The target is a sulfurtransferase TusA family protein from Thermoproteota.

Target sequence, possibly a single domain: MSSDRYSPKVKLDVRGYVCPYPVLMTIKALEGLKPGEVLEVIFDNPPTCENLPPAVKREGHEVISLEDIEPGVWKAMVRKRRL

Starting antibody Fv, with heavy and light chains each numbered sequentially: VH: QVQLVQSGAEVKKPGSSVKVSCKASGGSLSKKAVGWVRQAPGQGLEWVGSVLPFIDMPNYARKFQGRVTITADKSSNIAYMELTSLRFEDTAVYYCARDDREPGPIINPRSLWGMEVWGQGTTVTVSS VL: QSALTQPPSASGSPGQSVTISCTGTYNDVGYFDSVSWYQQHAGKVPKLMIFEDSKRPSGVPDRFSGSKSGNTASLTVSGLQAEDEADYYCSSLIRGTMILVFGGGTKLTVL

Folding the sequences together gives this model.
């Protein structure tokens, strides 16, 4: 139930990249999604934890979650704006 | 299995431009980065640049910045590399290449770290 | 120029092992210092032999092995055969970018 609730349409792995690439690549990937579809983003750049949510929200998208999945590695779940 | 087929050999004069094509068959270009690598006669491999068509973001080696344009047409499944202001030292074989090991829904811009499929190469000769 | 340094040549006798080094500067050392190795016979397109530091593509014999420690990657060719005579190139991404770099290449001679 809970794991399938946010089944991503696309998974983006941007580990190894530093600012501004994780955020830029996330925004570009969202452009290719339909309204309401979910993008999973995996990154290991610590400043992206603070930079990704505002950038995504500025484009009108929703940050569903942002969580550590192992030391130094984060997963963001982002929903493409519905309208 | 993906195959990459490149356009034919070119002879160009200094100061002119060349545009090399790379057509994928047996698979789509859209989810994997396409890299461009050149090799001058008797020399090693040299990175020119890449494009990842899904995020529409080309990247170029510093040496070629300002002279190279790398694009992809997802509908025709063709990638292009255009090099302008040609010099004698641009004489080389130009390859397109990409990873072909992991199909699926994961987009990984780092897929260029292991280029398994190579085009046959396009010889560009710059001669007066 | 290249930020990855390889010896220009290496040699060994049939049946022996040869190791080719690939050393980067700090600019090449990232979170995922993934190094690939390519074999190129004269007049042929390059062939991927190792990716992600130590993984072999399907069809590459296990006598080709890769390793990485700190800022140096190594390709070891054991049980050296005549057909292993070729040029070998390492490659890696420049840290935090989409820019790949190749080492200068190593000509492997089988004596």
């Amino acid at each position: 139930m809970s794991s399938d609730r946010y089944s991503p349409k696309v998974k983006l792995d941007v580990r190894g990249y530093v600012c501004p690439y994780p955020v830029l690549m996330t925004i570009k990937a969202l452009e290719g999604l339909k309204p309401g579809e979910v993008l999973e983003v995996i990154f290991d750049n610590p400043p992206t934890c603070e930079n990704l949510p505002p950038a995504v929200k500025r484009e009108g998208h929703e940050v569903i979650s942002l969580e550590d999945i192992e030391p130094g590695v984060w997963k963001a779940m982002v929903r493409k704006r519905r309208l | 299995q993906v195959q990459l087929v490149q356009s034919g050999a070119e002879v160009k004069k200094p100061g002119s431009s060349v545009k090399v094509s790379c057509k994928a068959s047996g698979g789509s270009l859209s989810k994997k980065a396409v890299g461009w690598v050149r090799q001058a006669p008797g020399q090693g491999l040299e990175w020119v640049g890449s494009v990842l068509p899904f995020i529409d973001m080309p990247n170029y080696a510093r040496k070629f910045q300002g002279r190279v344009t790398i694009t992809a047409d997802k509908s025709s499944n063709i990638a292009y590399m255009e090099l302008t202001s040609l010099r004698f030292e641009d004489t080389a074989v130009y390859y397109c290449a990409r990873d072909d090991r992991e199909p699926g829904p994961i987009i990984n811009p780092r897929s260029l770290w292991g280029m398994e499929v190579w085009g046959q190469g396009t010889t560009v000769t710059v001669s007066s | 120029q290249s930020a990855l340094t390889q010896p220009p040549s290496a040699s060994g006798s049939p049946g022996q092992s040869v190791t080719i080094s690939c050393t980067g500067t700090y600019n090449d050392v990232g979170y995922f210092d993934s190094v690939s190795w390519y074999q190129q016979h004269a007049g042929k397109v390059p062939k991927l032999m190792i990716f992600e530091d130590s993984k072999r593509p399907s069809g590459v014999p296990d006598r080709f092995s890769g390793s990485k420690s700190g800022n140096t990657a190594s390709l070891t060719v054991s049980g050296l055969q005549a057909e292993d005579e070729a040029d070998y190139y390492c490659s890696s991404l420049i840290r935090g970018t989409m820019i790949l770099v190749f080492g200068g290449g190593t000509k492997l001679t089988v004596l």

All structures here are models, and every effect on binding is a computed estimate that no experiment has checked.

The first variant, heavy I107D, is predicted to bind more weakly than the starting design. In CDR-H3, Ile107 lies against target Val10 and Leu12 while its backbone hydrogen-bonds to the backbones of Lys11 and Asp13. With aspartate, the antibody cannot be placed reliably on the target. A charge is probably costly beside these nonpolar side chains, and the start remains the working design.

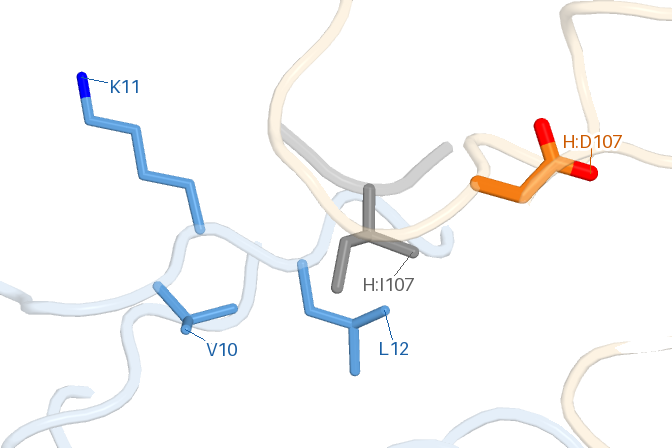
Heavy I107D beside target Val10, Lys11 and Leu12, with the old side chain gray, the new one orange and target residues blue. These views use one predicted model apiece and draw its polar contacts as dashes; a bond that most other predictions lack is treated as absent in the text.

Heavy P109R is also predicted to bind worse. Pro109, in the same loop, rests on a largely hydrophobic patch formed by target Leu12, Val14, Tyr17 and Met25. The arginine variant yields no dependable model of the complex, plausibly because this patch offers little to compensate a long, charged side chain. Proline stays.

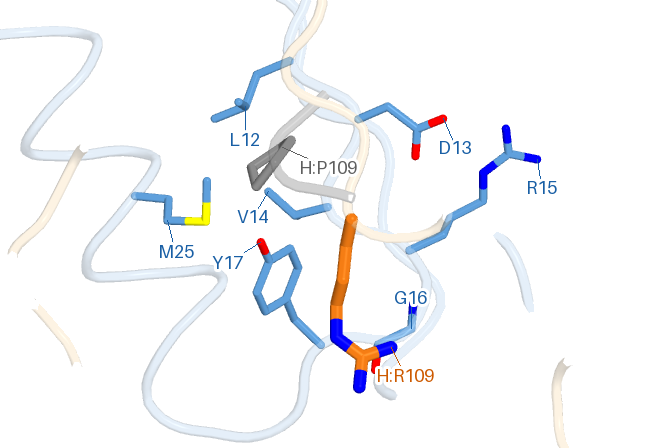
Heavy P109R with target Leu12 through Tyr17 and Met25.

With heavy R110E, predicted binding is essentially unchanged. Arg110 of CDR-H3 hydrogen-bonds to the backbone of target Arg15 and leans on Arg15 and Tyr17, whereas glutamate keeps only the Tyr17 contact. Removing a positive charge near Arg15 might offset the lost interactions, but the substitution brings no gain and is not kept.

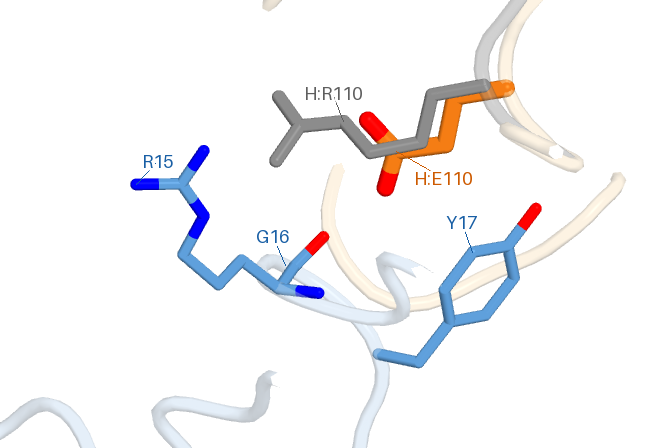
Heavy R110E next to target Arg15, Gly16 and Tyr17.

Heavy I107Y likewise leaves predicted binding about where it was. Tyrosine preserves the backbone hydrogen bonds to target Lys11 and Asp13 and still touches Val10, though it loses Leu12. In this setting the ring seems an adequate substitute for the branched side chain, and the working design retains isoleucine.

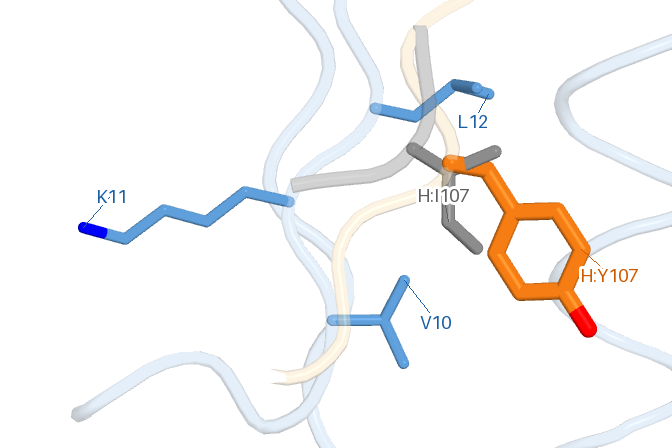
Heavy I107Y alongside target Val10, Lys11 and Leu12.

The heavy P109M variant is predicted to bind more tightly. Methionine keeps proline's contacts with target Leu12, Tyr17 and Met25 and gives up Val14, while its backbone gains hydrogen bonds to the Asp13 backbone and to Tyr17. Proline has no amide hydrogen to donate, so replacing it may extend the backbone pairing, provided the new side chain suits the hydrophobic patch, as arginine apparently did not. P109M enters the working design.

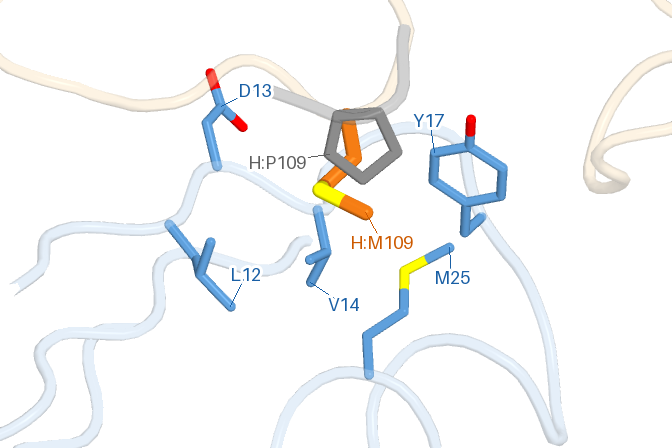
Heavy P109M among target Leu12, Asp13, Val14, Tyr17 and Met25.

On that background, heavy N108I is predicted to bind much more weakly. Asn108 only grazes target Asp13, and isoleucine does the same, so the direct contacts do not explain the drop. Elsewhere, light Met98 of CDR-L3 loses target Tyr21, which hints at a shift in how the antibody sits. Asparagine is retained.

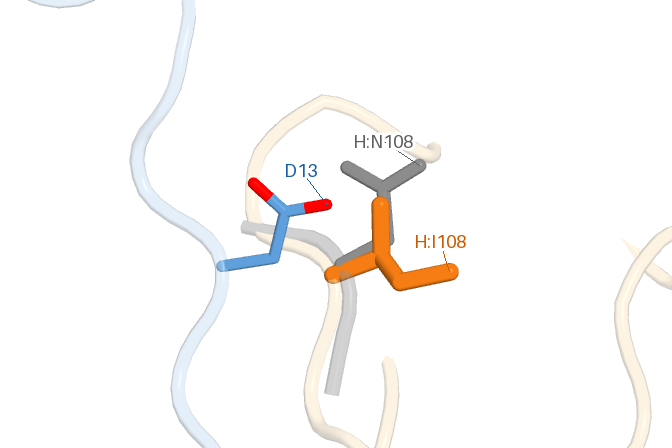
Heavy N108I near target Asp13.

Predicted binding is reduced by heavy W113R. Trp113 of CDR-H3 just brushes target Tyr17, and arginine makes no consistent contact. The surrounding interface rearranges: light Tyr31 gains hydrogen bonds to target Asp44 and the Gly16 backbone, and light Arg95 reaches Gly16, but heavy Ile55 loses Ala29 and light Met98 loses Tyr21. The tryptophan, which stays, may help position the neighboring loops.

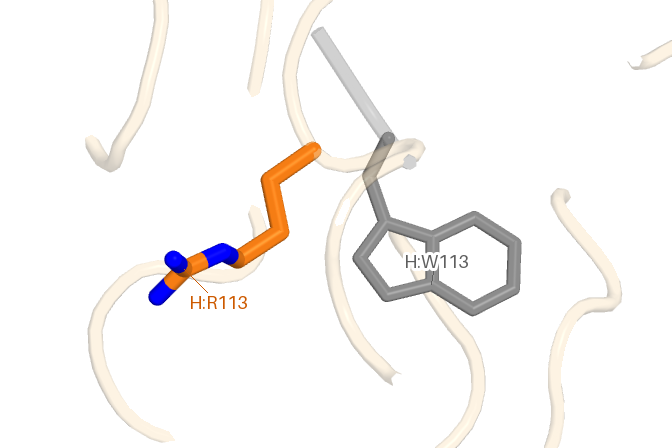
Heavy W113R, with the earlier binder overlaid on the new pose and no target residue close enough to draw.

Heavy F54P, in CDR-H2, is predicted to bind worse than the working design. Phe54 spans target Val10 and the helical residue Ala29, while proline touches Leu12 instead. Heavy Met57 loses target Met25, although light Gly96 gains a backbone hydrogen bond with Gly16. Proline is probably too short to bridge strand and helix and may also reshape the loop, so phenylalanine remains.

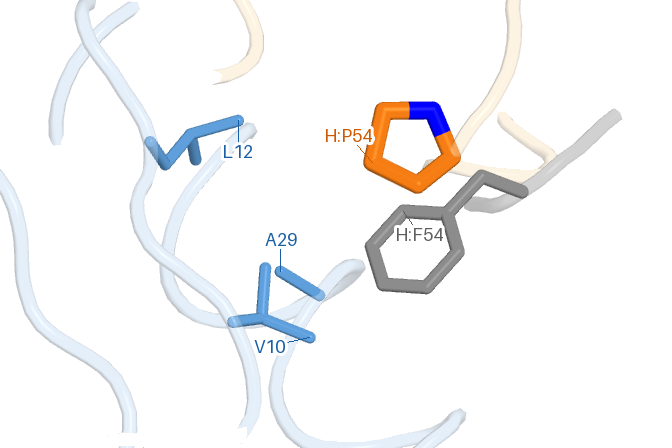
Heavy F54P with target Val10, Leu12 and Ala29.

For heavy R110Q, predicted binding is sharply reduced. In the working design, Arg110 hydrogen-bonds to the target Arg15 backbone and contacts Tyr17; with glutamine, no trustworthy binding arrangement emerges. Glutamate was tolerated here before P109M, so the loop's dependence on arginine may have changed, but the contacts do not settle this. Arginine stays.

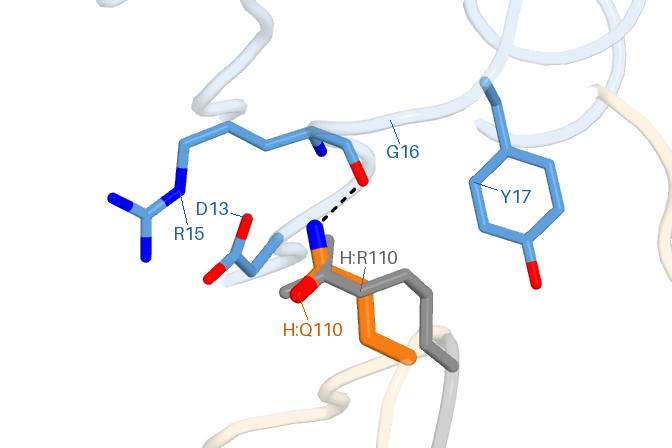
Heavy R110Q near target Asp13, Arg15, Gly16 and Tyr17.

Heavy I107Y, now combined with Met109, is predicted to bind far worse. Tyrosine again keeps the backbone hydrogen bonds to target Lys11 and Asp13, and it touches Val10 in place of isoleucine's Leu12, while light Met98 loses Tyr21. Perhaps the more extensively paired loop has less freedom to accommodate a ring. The substitution is dropped, and it shows that a neutral result need not survive a change nearby.

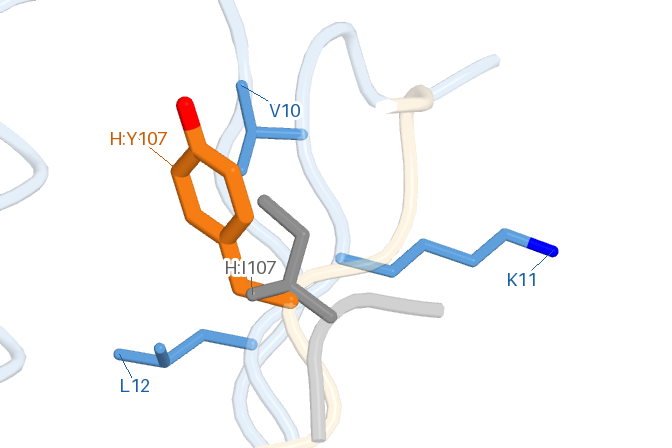
Heavy I107Y in the Met109 background, with target Val10, Lys11 and Leu12.

Heavy P105S improves predicted binding. Pro105 of CDR-H3 makes only glancing contact with target Lys11, whereas serine forms a backbone-to-backbone hydrogen bond with it. Heavy Phe54 also picks up target Leu33. The benefit plausibly comes from freeing the main chain to follow the target strand, since no contact singles out the serine hydroxyl. The working design now carries heavy P105S/P109M.

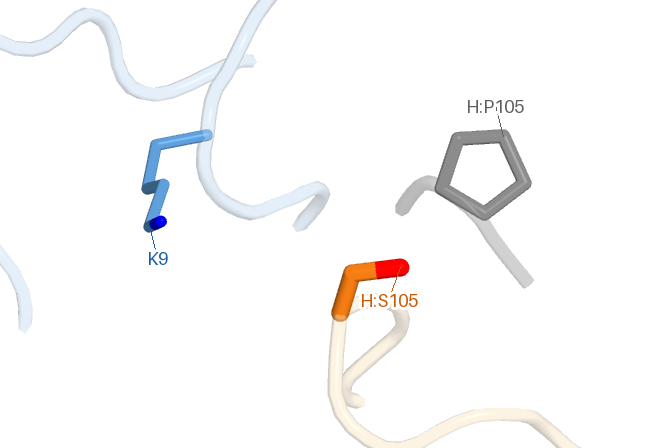
Heavy P105S near target Lys9, with the earlier binder overlaid on the new pose.

The heavy R110M variant is predicted to bind much worse. Arg110 now lies against target Arg15, putting like charges close together, and methionine would remove that repulsion. Yet the variant has no reliably modeled complex. A long nonpolar side chain seems insufficient at this polar site, and arginine is kept.

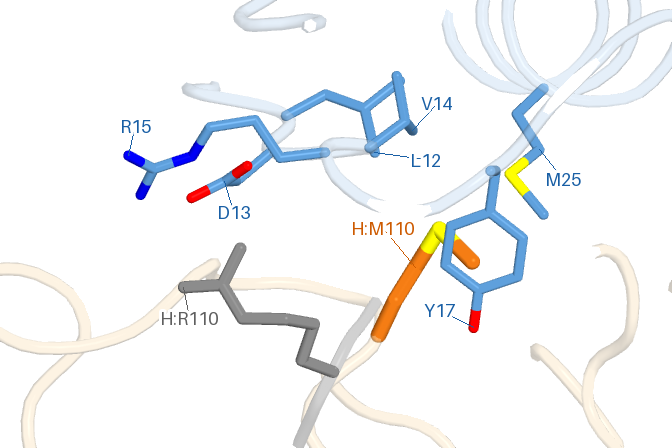
Heavy R110M overlaid on the earlier design's pose, with target Leu12, Asp13, Val14, Arg15, Tyr17 and Met25.

With heavy N108V, predicted binding falls steeply. Asn108 now rests against target Asp13, which valine hardly reaches. Heavy Ser105 loses its backbone hydrogen bond to Lys11, and heavy Phe54 loses Gly32 and Leu33. Valine and isoleucine are both nonpolar and branched at the beta carbon, so either may disturb a loop shape that asparagine supports. Asn108 stays.

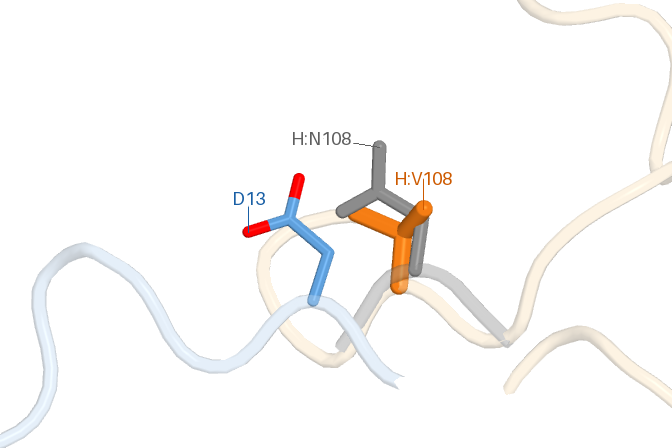
Heavy N108V beside target Asp13.

Heavy I107T is predicted to bind far more weakly. Isoleucine's contacts with target Val10 and Leu12 and its backbone bonds to Lys11 and Asp13 give way to a faint touch on Lys11. Heavy Phe54 also loses Gly32 and Leu33, and heavy Met57 loses Leu24. Threonine shares isoleucine's branching but is smaller and more polar, suggesting that hydrophobic bulk helps hold this segment on the strand. It is not adopted.

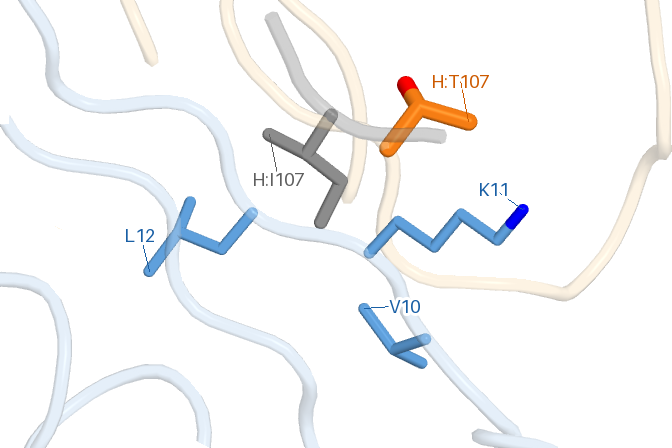
Heavy I107T with target Val10, Lys11 and Leu12.

Predicted binding is greatly reduced with heavy M109L. Leucine still meets target Val14, Tyr17 and Met25, but loses Leu12 and methionine's backbone hydrogen bonds to Asp13 and Tyr17. Heavy Ile55 gains Met25, while light Met98 loses it and heavy Phe54 loses Val10 and Leu33. Leucine has an amide hydrogen too, so having one is not enough: methionine's flexible, unbranched side chain probably lets the backbone settle into place. Methionine remains.

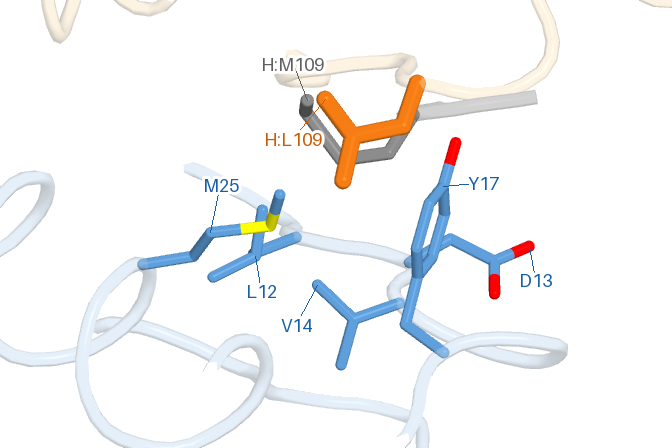
Heavy M109L among target Leu12, Asp13, Val14, Tyr17 and Met25.

Light F32Y is predicted to bind better. Phe32 of CDR-L1 has no persistent contact with the target, but tyrosine lies against target Gly16 and Asp44 and hydrogen-bonds to Asp44. The added hydroxyl is a natural partner for a carboxylate and likely anchors the ring there. Although heavy Phe54 loses Leu33, the substitution joins the working design.

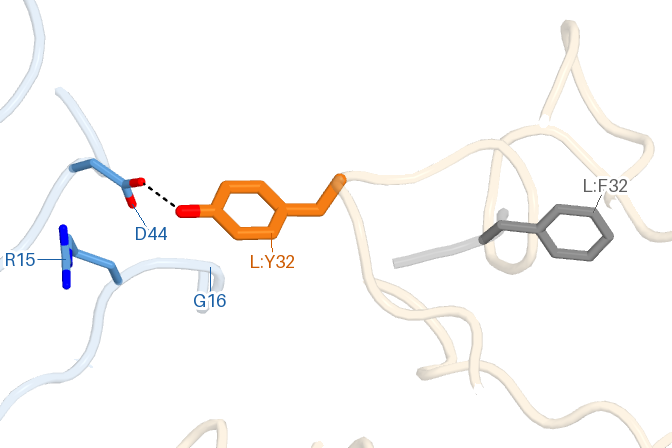
Light F32Y with target Arg15, Gly16 and Asp44, the earlier binder overlaid on the new pose.

Heavy W113F is predicted to bind much more weakly. Trp113 now covers target Gly16 and Tyr17 and hydrogen-bonds to Tyr17, while phenylalanine keeps only nonpolar contact with Tyr17. Light Tyr32 gains a hydrogen bond to the Gly16 backbone, but light Tyr31 loses its packing against Gly16, and heavy Arg110 loses a salt bridge with Asp13. Tryptophan's broad ring and its NH group both appear useful, a combination that neither phenylalanine nor arginine offers, so it is retained.

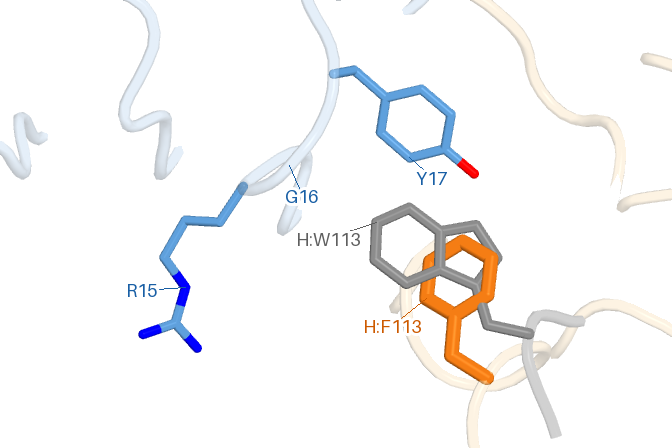
Heavy W113F next to target Arg15, Gly16 and Tyr17.

The best design overall carries heavy P105S/P109M and light F32Y. It is predicted to bind far more tightly than the start, with a confidently modeled interface.

Final sequence: VH: QVQLVQSGAEVKKPGSSVKVSCKASGGSLSKKAVGWVRQAPGQGLEWVGSVLPFIDMPNYARKFQGRVTITADKSSNIAYMELTSLRFEDTAVYYCARDDREPGSIINMRSLWGMEVWGQGTTVTVSS VL: QSALTQPPSASGSPGQSVTISCTGTYNDVGYYDSVSWYQQHAGKVPKLMIFEDSKRPSGVPDRFSGSKSGNTASLTVSGLQAEDEADYYCSSLIRGTMILVFGGGTKLTVL

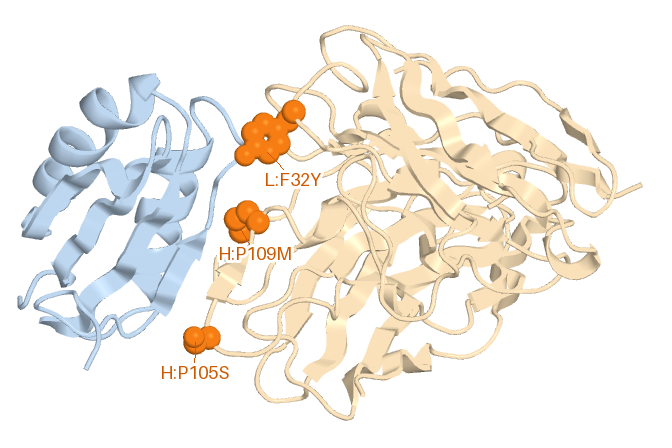
The final complex, with the target pale blue, the binder pale orange and the side chains that differ from the start as orange spheres.

For this target, the predictions favor a CDR-H3 that pairs its backbone with the strand at Lys11 and Asp13 while covering the adjacent hydrophobic surface. Heavy 107 does best with isoleucine against target Val10 and Leu12, and heavy 109 with flexible methionine against Leu12, Val14, Tyr17 and Met25. Serine is preferred to proline at heavy 105, although its bond to Lys11 is not a steady feature of the final model. Asparagine is favored at heavy 108 despite little direct contact.

Around the target's Arg15 to Tyr17 loop, the models favor side chains that combine bulk with hydrogen bonding: heavy Arg110 for Asp13 and the Arg15 backbone, heavy Trp113 for Gly16 and Tyr17, and light Tyr32 for Gly16 and nearby Asp44, with light Tyr31 alongside. The target helix from Tyr21 to Gly32 is covered by hydrophobic heavy Phe54, Ile55 and Met57 and light Met98, of which only Phe54 was varied.

The predictions argue against charge at heavy 107 or 109, threonine or tyrosine at 107 once Met109 is present, leucine at 109, beta-branched hydrophobic residues at 108, glutamine or methionine at 110, and proline at 54. Arginine and phenylalanine are both disfavored in place of heavy Trp113.